Redesigning a nanobody against a pyridoxamine 5'-phosphate oxidase N-terminal domain-containing protein

The target, from Actinomycetes: MTLSTREREQFLAEPHIGALSVVERPDRAPLTVPIWYQYTPGGELWVRTGPDSRKARAIRSAGRFSLMVQRTEPTVRYVSVEGPVTRTAPDSHELSWEMAARYLPEDQVAAFVEYDRTRLGEHFVLYMRPEHWVAADLGSF

The starting nanobody: QVQLQESGGGLVQAGGSLRLSCAASGSIESMYIMTWYRQAPGKQREWVATMIPGLFNFYASSVEGRFTLSRDNAKNTVYLQMNSLKPEDTAVYYCNLYQLKRQYWGQGTQVTVSS

In silico complex, binder last:
Amino acid sequence: MTLSTREREQFLAEPHIGALSVVERPDRAPLTVPIWYQYTPGGELWVRTGPDSRKARAIRSAGRFSLMVQRTEPTVRYVSVEGPVTRTAPDSHELSWEMAARYLPEDQVAAFVEYDRTRLGEHFVLYMRPEHWVAADLGSF
Amino acid sequence: QVQLQESGGGLVQAGGSLRLSCAASGSIESMYIMTWYRQAPGKQREWVATMIPGLFNFYASSVEGRFTLSRDNAKNTVYLQMNSLKPEDTAVYYCNLYQLKRQYWGQGTQVTVSS
């Protein structure tokens, strides 16, 4: 079963862990890694990552990436979207907090933001314009 | 509907170790967050440690370096290895699963650390 534009955008807006994929070398399967992302329907998708990370280097070289999310209940559903990176931005406390609050219970956000600041190194933000979508609902098994 | 069952609590001398288990069943998403909380008598429930599967774990400062999270994906079970236990670690320990803005709680397991 296919999803409407509203359905696929709303599903991507939910805080699923994304599978980010990016071509690293043309003769190899894409690099695929889990990532937190932010998305609001109609807008750009963004991620935070280290500027010297393997994924960041690959995204700079390719100029685009794909992100897929899925669930298994109440039905099996996935949404995959890909598009070009449109801009980058420096990380900030506000963006770090926004991302953490999307995924974590309220009482853990401050602790995670501090952990991220002290343990996970420098970050920057990549924005991607969603251009090409693949989405399906496979029903209940 | 998600059900959580903690186990592994008990009485232990200061300096000792315990391993708590949280077994999850029911409608579990591929992405979930598993958290341990604890509550001592007369105190507010406090956050202890959080596992974000596939990404990272992080800990309250009072337990960092002494407690370690791990998991067994085949059994949908998260473990809390508690080393160098202190009397102030005495509490009922609860596991919590968070997915899609909803929380699920276990019934708790008692940990008592004697001096």

The site combined a largely hydrophobic patch on the target (I17, P34, W36) with a stretch of helix and loop running from Y103 to L120. The nanobody's CDR2 lay against target P34, W36, F112 and Y115, while CDR1 and CDR3 met target L104 and nearby residues. Binder T35, Y37 and T50 hydrogen bonded to target Q108, and binder E64 formed a salt bridge with target R119.

All structures and binding outcomes here were computed, and none was measured. Residues are numbered sequentially along each chain, without an antibody numbering scheme. Every swap was made in the binder, and each trial was built on and compared with the best design so far.

Trial 1. L55R and F58Y changed two CDR2 residues: L55 had rested on target P34 and W36, and F58 on target L104, F112 and Y115. Predicted affinity was lower, so both were dropped. R55 kept only W36, and Y58 lost L104. A charge and a hydroxyl may have suited these greasy surfaces poorly, though either swap could have been responsible.

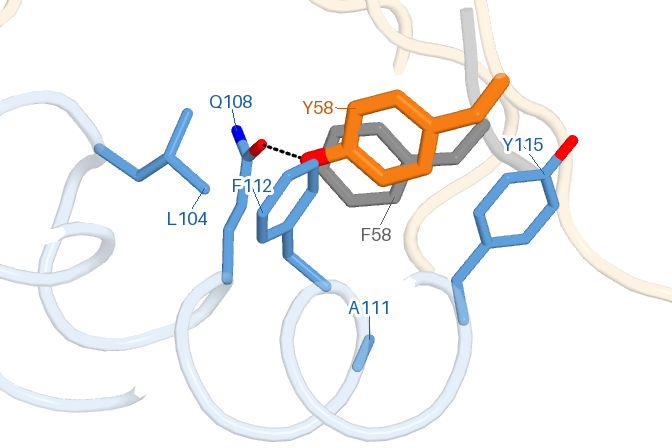
F58Y near target L104, F112 and Y115, with the old side chain gray, the new one orange and target residues blue. In every panel, a dashed line is a polar contact in that particular model; a bond that most other predictions lack is treated as absent in the text.

Trial 2. G54M and F56P were also in CDR2, where G54 had only grazed target P34 and F56 had lain against target W36 and F112. Computed binding went up, and this became the best design so far. M54 reached target I17, P34 and I35, P56 met target L120, and binder I52 and L55 picked up F112. Covering hydrophobic surface that glycine had left open was a plausible gain, but neither swap was tested alone.

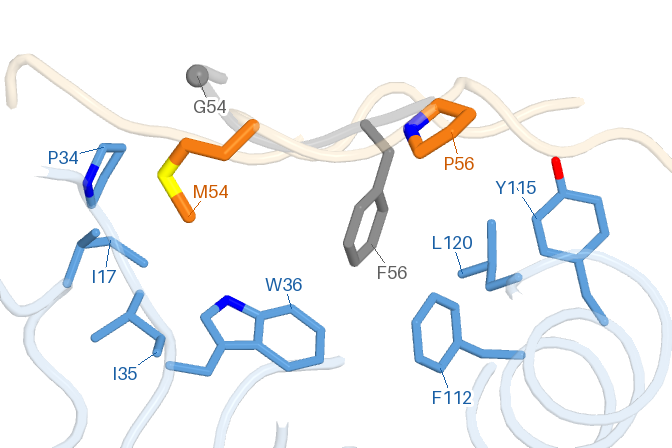
G54M and F56P among target I17, P34, I35, W36, F112 and L120.

Trial 3. T35S in CDR1 and T50L in CDR2 replaced two threonines that hydrogen bonded to target Q108. Predicted affinity stayed about the same, and neither swap was kept. S35 preserved its hydrogen bond, while L50 touched Q108 without one. The bond from position 50 seemed dispensable, or was offset by new contacts elsewhere with target L104 and P105.

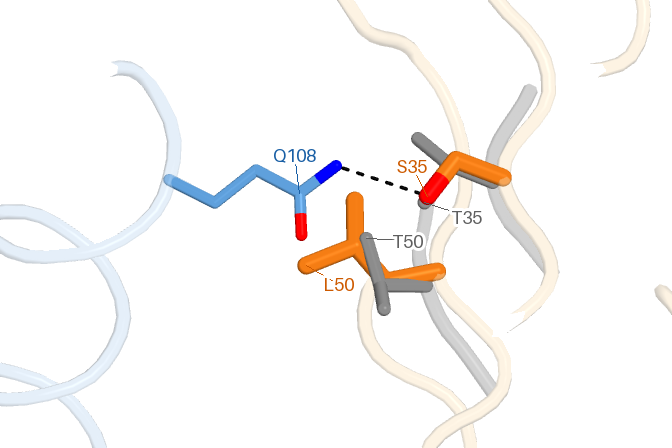
T35S and T50L beside target Q108.

Trial 4. E29D shortened a CDR1 side chain that had brushed target R71, T72 and E73. Computed binding was essentially unchanged, and the glutamate stayed. D29 made no lasting contact, which suggested that this edge of the interface contributed little in that design.

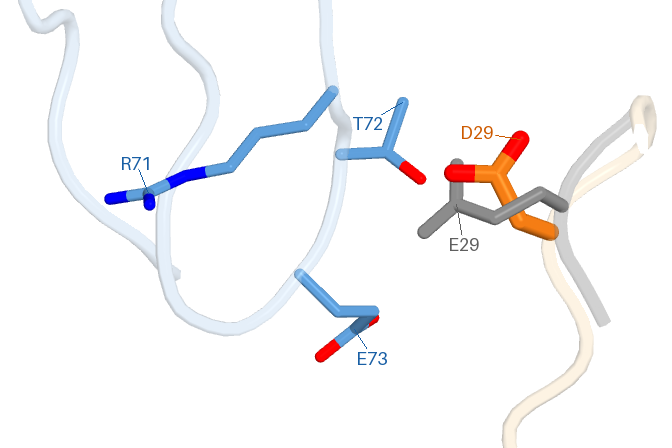
E29D near target R71, T72 and E73.

Trial 5. L55I came with F58D. L55 now sat against target W36 and F112, and F58 against target A111, F112 and Y115. The variant was predicted to bind far more weakly and was discarded. It could not be placed reliably on the target, so its contacts were unknown. Putting a carboxylate on a hydrophobic helix face was a likely cost, although branching at 55 could also have mattered.

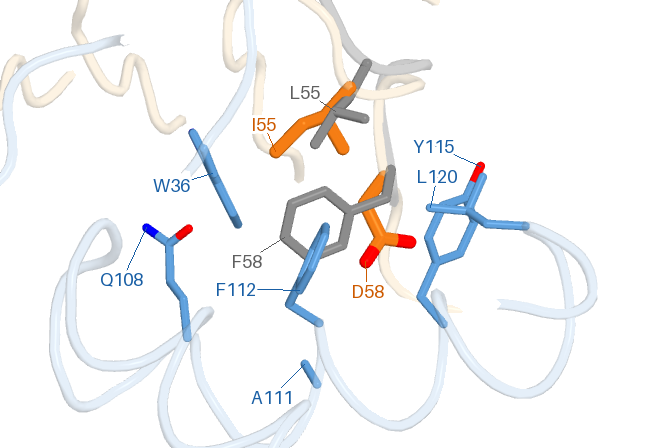
F58D and L55I laid onto the earlier design's pose, near target W36, A111, F112 and Y115.

Trial 6. T35W and L55V altered a hydrogen bond partner of target Q108 and the leucine touching target W36 and F112. Computed binding fell sharply, and both were left behind. W35 pressed against target P105 and Q108 without the hydrogen bond, and binder W47 and T50 lost their packing against Q108. V55 touched target F112 and Y115 but not W36. The indole may have crowded the glutamine's surroundings, while valine may have been too short.

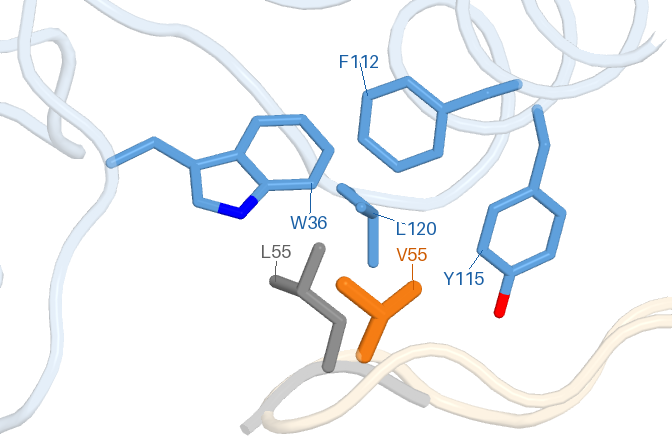
L55V with target W36, F112, Y115 and L120.

Trial 7. F58M was paired with K101S in CDR3. F58 had covered target A111, F112 and Y115, and K101 had leaned on target P15. Predicted affinity was much lower, so the pair was rejected. M58 held the two aromatics but lost A111, and S101 had no stable partner. Each swap gave up some packing, and the loss could have come from either.

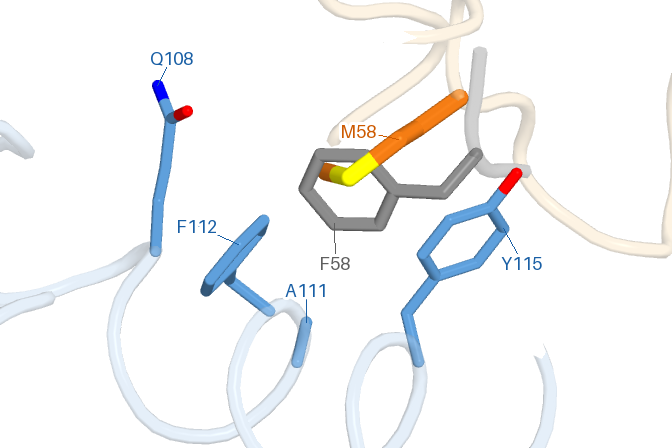
F58M facing target A111, F112 and Y115.

Trial 8. Y98V and K101S shrank two CDR3 residues, the tyrosine that lay on target L104 and P105 and the lysine on target P15. This design was predicted to bind much more weakly and was not kept. V98 made no consistent contact, and S101 only skimmed P15. New contacts from binder E29 to target T72 and binder L100 to target R71 apparently could not make up for the lost coverage.

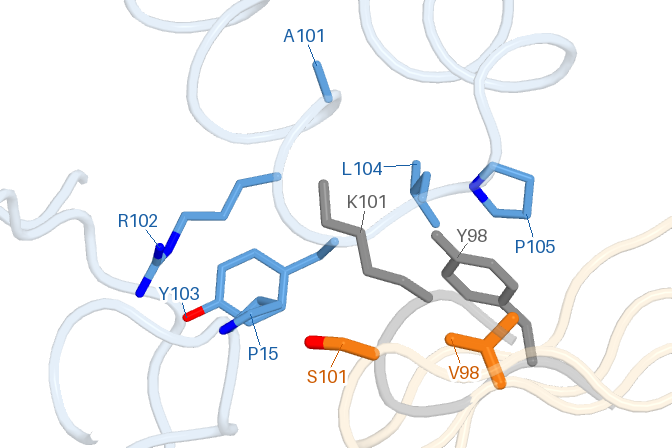
Y98V and K101S near target P15, L104 and P105.

Trial 9. F58I alone replaced the ring that spanned target A111, F112 and Y115. Computed binding went down, and phenylalanine was retained. I58 still touched F112 and Y115 but missed A111. Hydrophobicity alone therefore seemed insufficient, perhaps because a broad, flat ring fitted this helix face better.

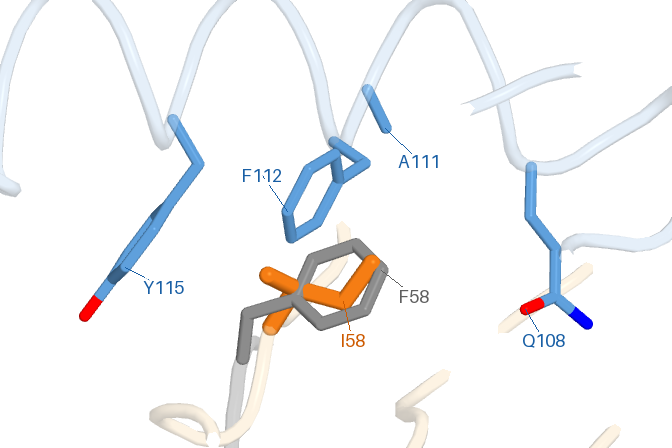
F58I against target A111, F112 and Y115.

Trial 10. L100N changed a CDR3 leucine that rested against target H16. The result was a large drop in predicted affinity, so leucine stayed. N100 left H16 and came only faintly into contact with target E73, while binder Y98 lost target L104. The leucine probably both supplied nonpolar packing and helped position its loop, which a similarly sized amide could not do.

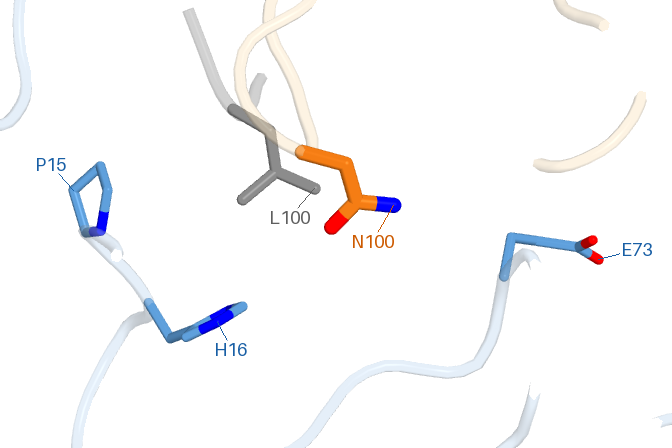
L100N near target P15, H16 and E73.

Trial 11. N57Y in CDR2 and Y98W in CDR3 enlarged a residue at the fringe of target Y115 and the one covering target L104 and P105. Computed binding went down steeply, and neither was carried forward. Y57 remained marginal, while W98 kept both contacts and added a hydrogen bond to the backbone of target Y103. These contacts did not explain the loss.

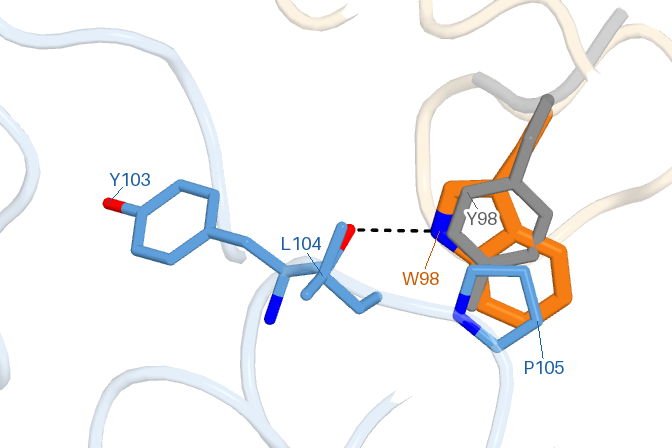
Y98W beside target Y103, L104 and P105.

Trial 12. M54L and F58G replaced the methionine on target I17, P34 and I35 and the phenylalanine on target A111, F112 and Y115. Predicted affinity was far lower, and the variant was set aside. No dependable bound arrangement emerged. Removing the whole side chain at 58 plausibly left a gap, so this said little about leucine at 54.

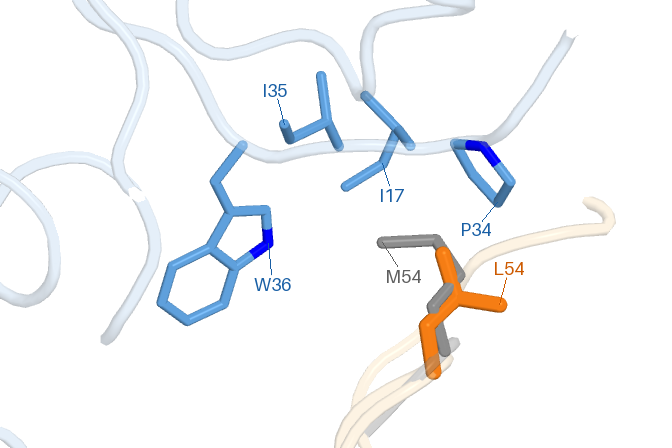
M54L with target I17, P34, I35 and W36.

Trial 13. F58L was a single swap of the residue touching target A111, F112 and Y115. The nanobody was predicted to bind far more weakly, so F58 remained. Like isoleucine and methionine, L58 kept F112 and Y115 but lost A111, although binder P56 gained Y115. This again pointed to the ring's shape and reach, but the contacts did not show why leucine fared worse than isoleucine.

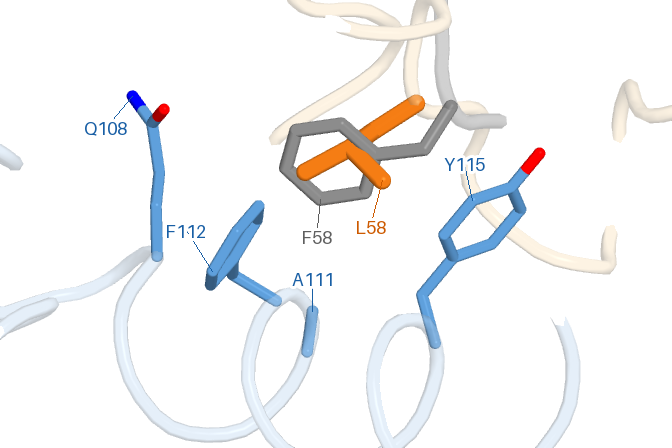
F58L next to target A111, F112 and Y115.

Trial 14. I33N replaced a CDR1 isoleucine that by now made only glancing contact with target Y103 and L104. Predicted affinity was higher, making this the best design so far. N33 hydrogen bonded to the backbone of Y103, and binder E29 gained a hydrogen bond to target T72. The swap stood alone, and the likely benefit was trading an underused hydrophobe for an amide that could satisfy a backbone polar group.

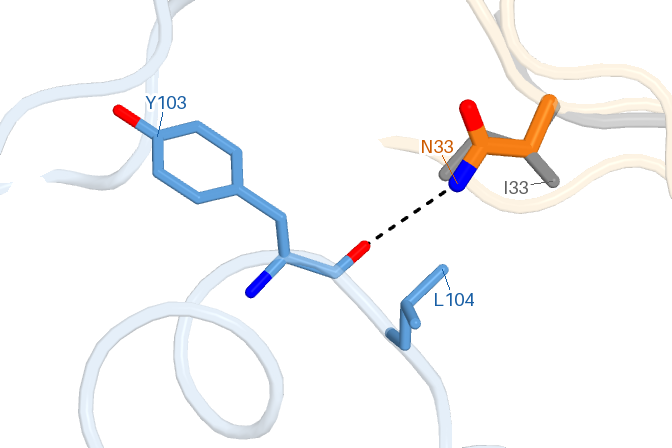
I33N beside target Y103 and L104.

Trial 15. E29D was combined with P56F, a return to the starting residue at 56. E29 now touched target R71 and hydrogen bonded to target T72 and the backbone of target E73, while P56 touched target L120. The design was predicted to bind more tightly, and both swaps were kept. D29 bonded to the side chain and backbone of T72, and F56 spread across target W36, F112, Y115 and L120. Binder P53 and L55 gained target I17, while M54 lost target I35 and W36. The ring was the likelier contributor, since E29D had been neutral in trial 4, though in a different background.

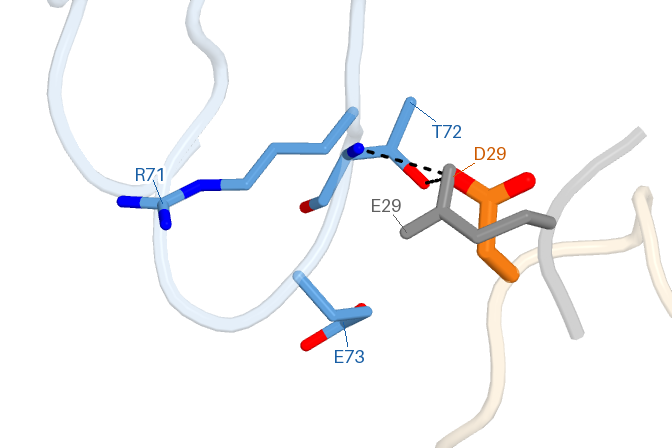
E29D alongside target R71, T72 and E73.

Trial 16. L55F and Y98L changed the leucine now nestled among target I17, P34, I35 and W36 and the tyrosine over target L104 and P105. Computed binding dropped a long way, and both were rejected. F55 lost I17, and L98 lost L104. The hydrogen bond from binder N33 to target Y103 also vanished, as did contacts from binder P53 to I17 and F56 to W36. Extra bulk at 55, less reach at 98, or both may have unsettled the fit.

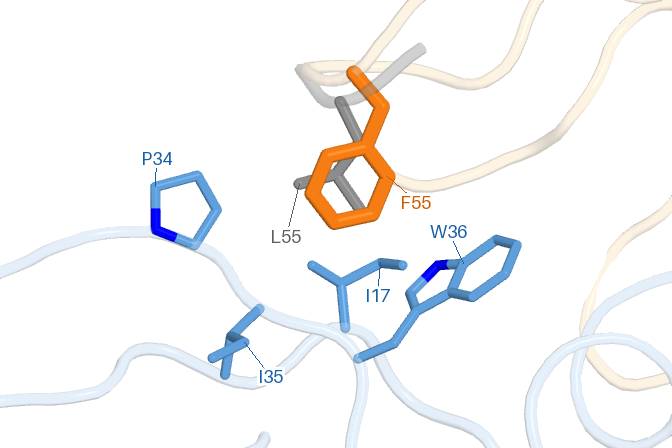
L55F among target I17, P34, I35 and W36.

The best design overall came from trial 15 and differed from the start by E29D, I33N and G54M. It had a confidently modelled interface and was predicted to bind far more tightly than the starting nanobody.

Its sequence: QVQLQESGGGLVQAGGSLRLSCAASGSIDSMYNMTWYRQAPGKQREWVATMIPMLFNFYASSVEGRFTLSRDNAKNTVYLQMNSLKPEDTAVYYCNLYQLKRQYWGQGTQVTVSS

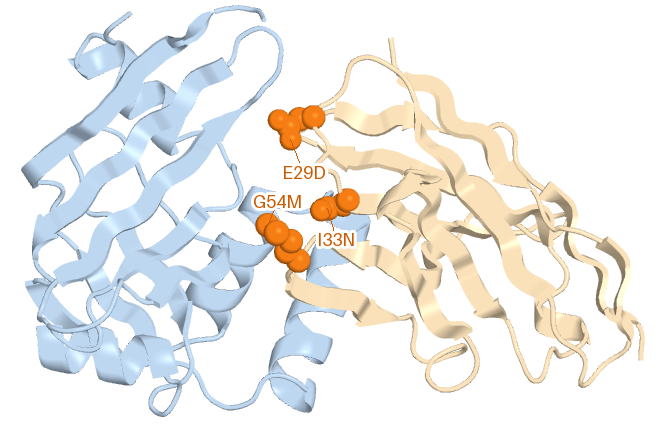
The whole final complex, with the target pale blue, the binder pale orange and the side chains that differ from the start as orange spheres.

The predictions favored a hydrophobic CDR2 at the core of the interface, with binder M54 and L55 on the target patch around P34, and phenylalanines at 56 and 58 against target F112 and Y115. In CDR3 they favored Y98 over target L104 and P105 and a nonpolar L100 against target P15 and H16. Around that core they favored polar partners: N33 for the target Y103 backbone, a small hydroxyl side chain at 35 for target Q108, and either acidic residue at 29 near target T72. The framework contacts from W47, Y37 and E64 persisted but were never tested by a swap.

The clearest things to avoid, going by single swaps, were an aliphatic residue at 58 and asparagine at 100. Replacing L55, Y98 or K101, or putting tryptophan at 35, also accompanied weaker predicted binding, but always alongside a second swap, so those warnings were less certain.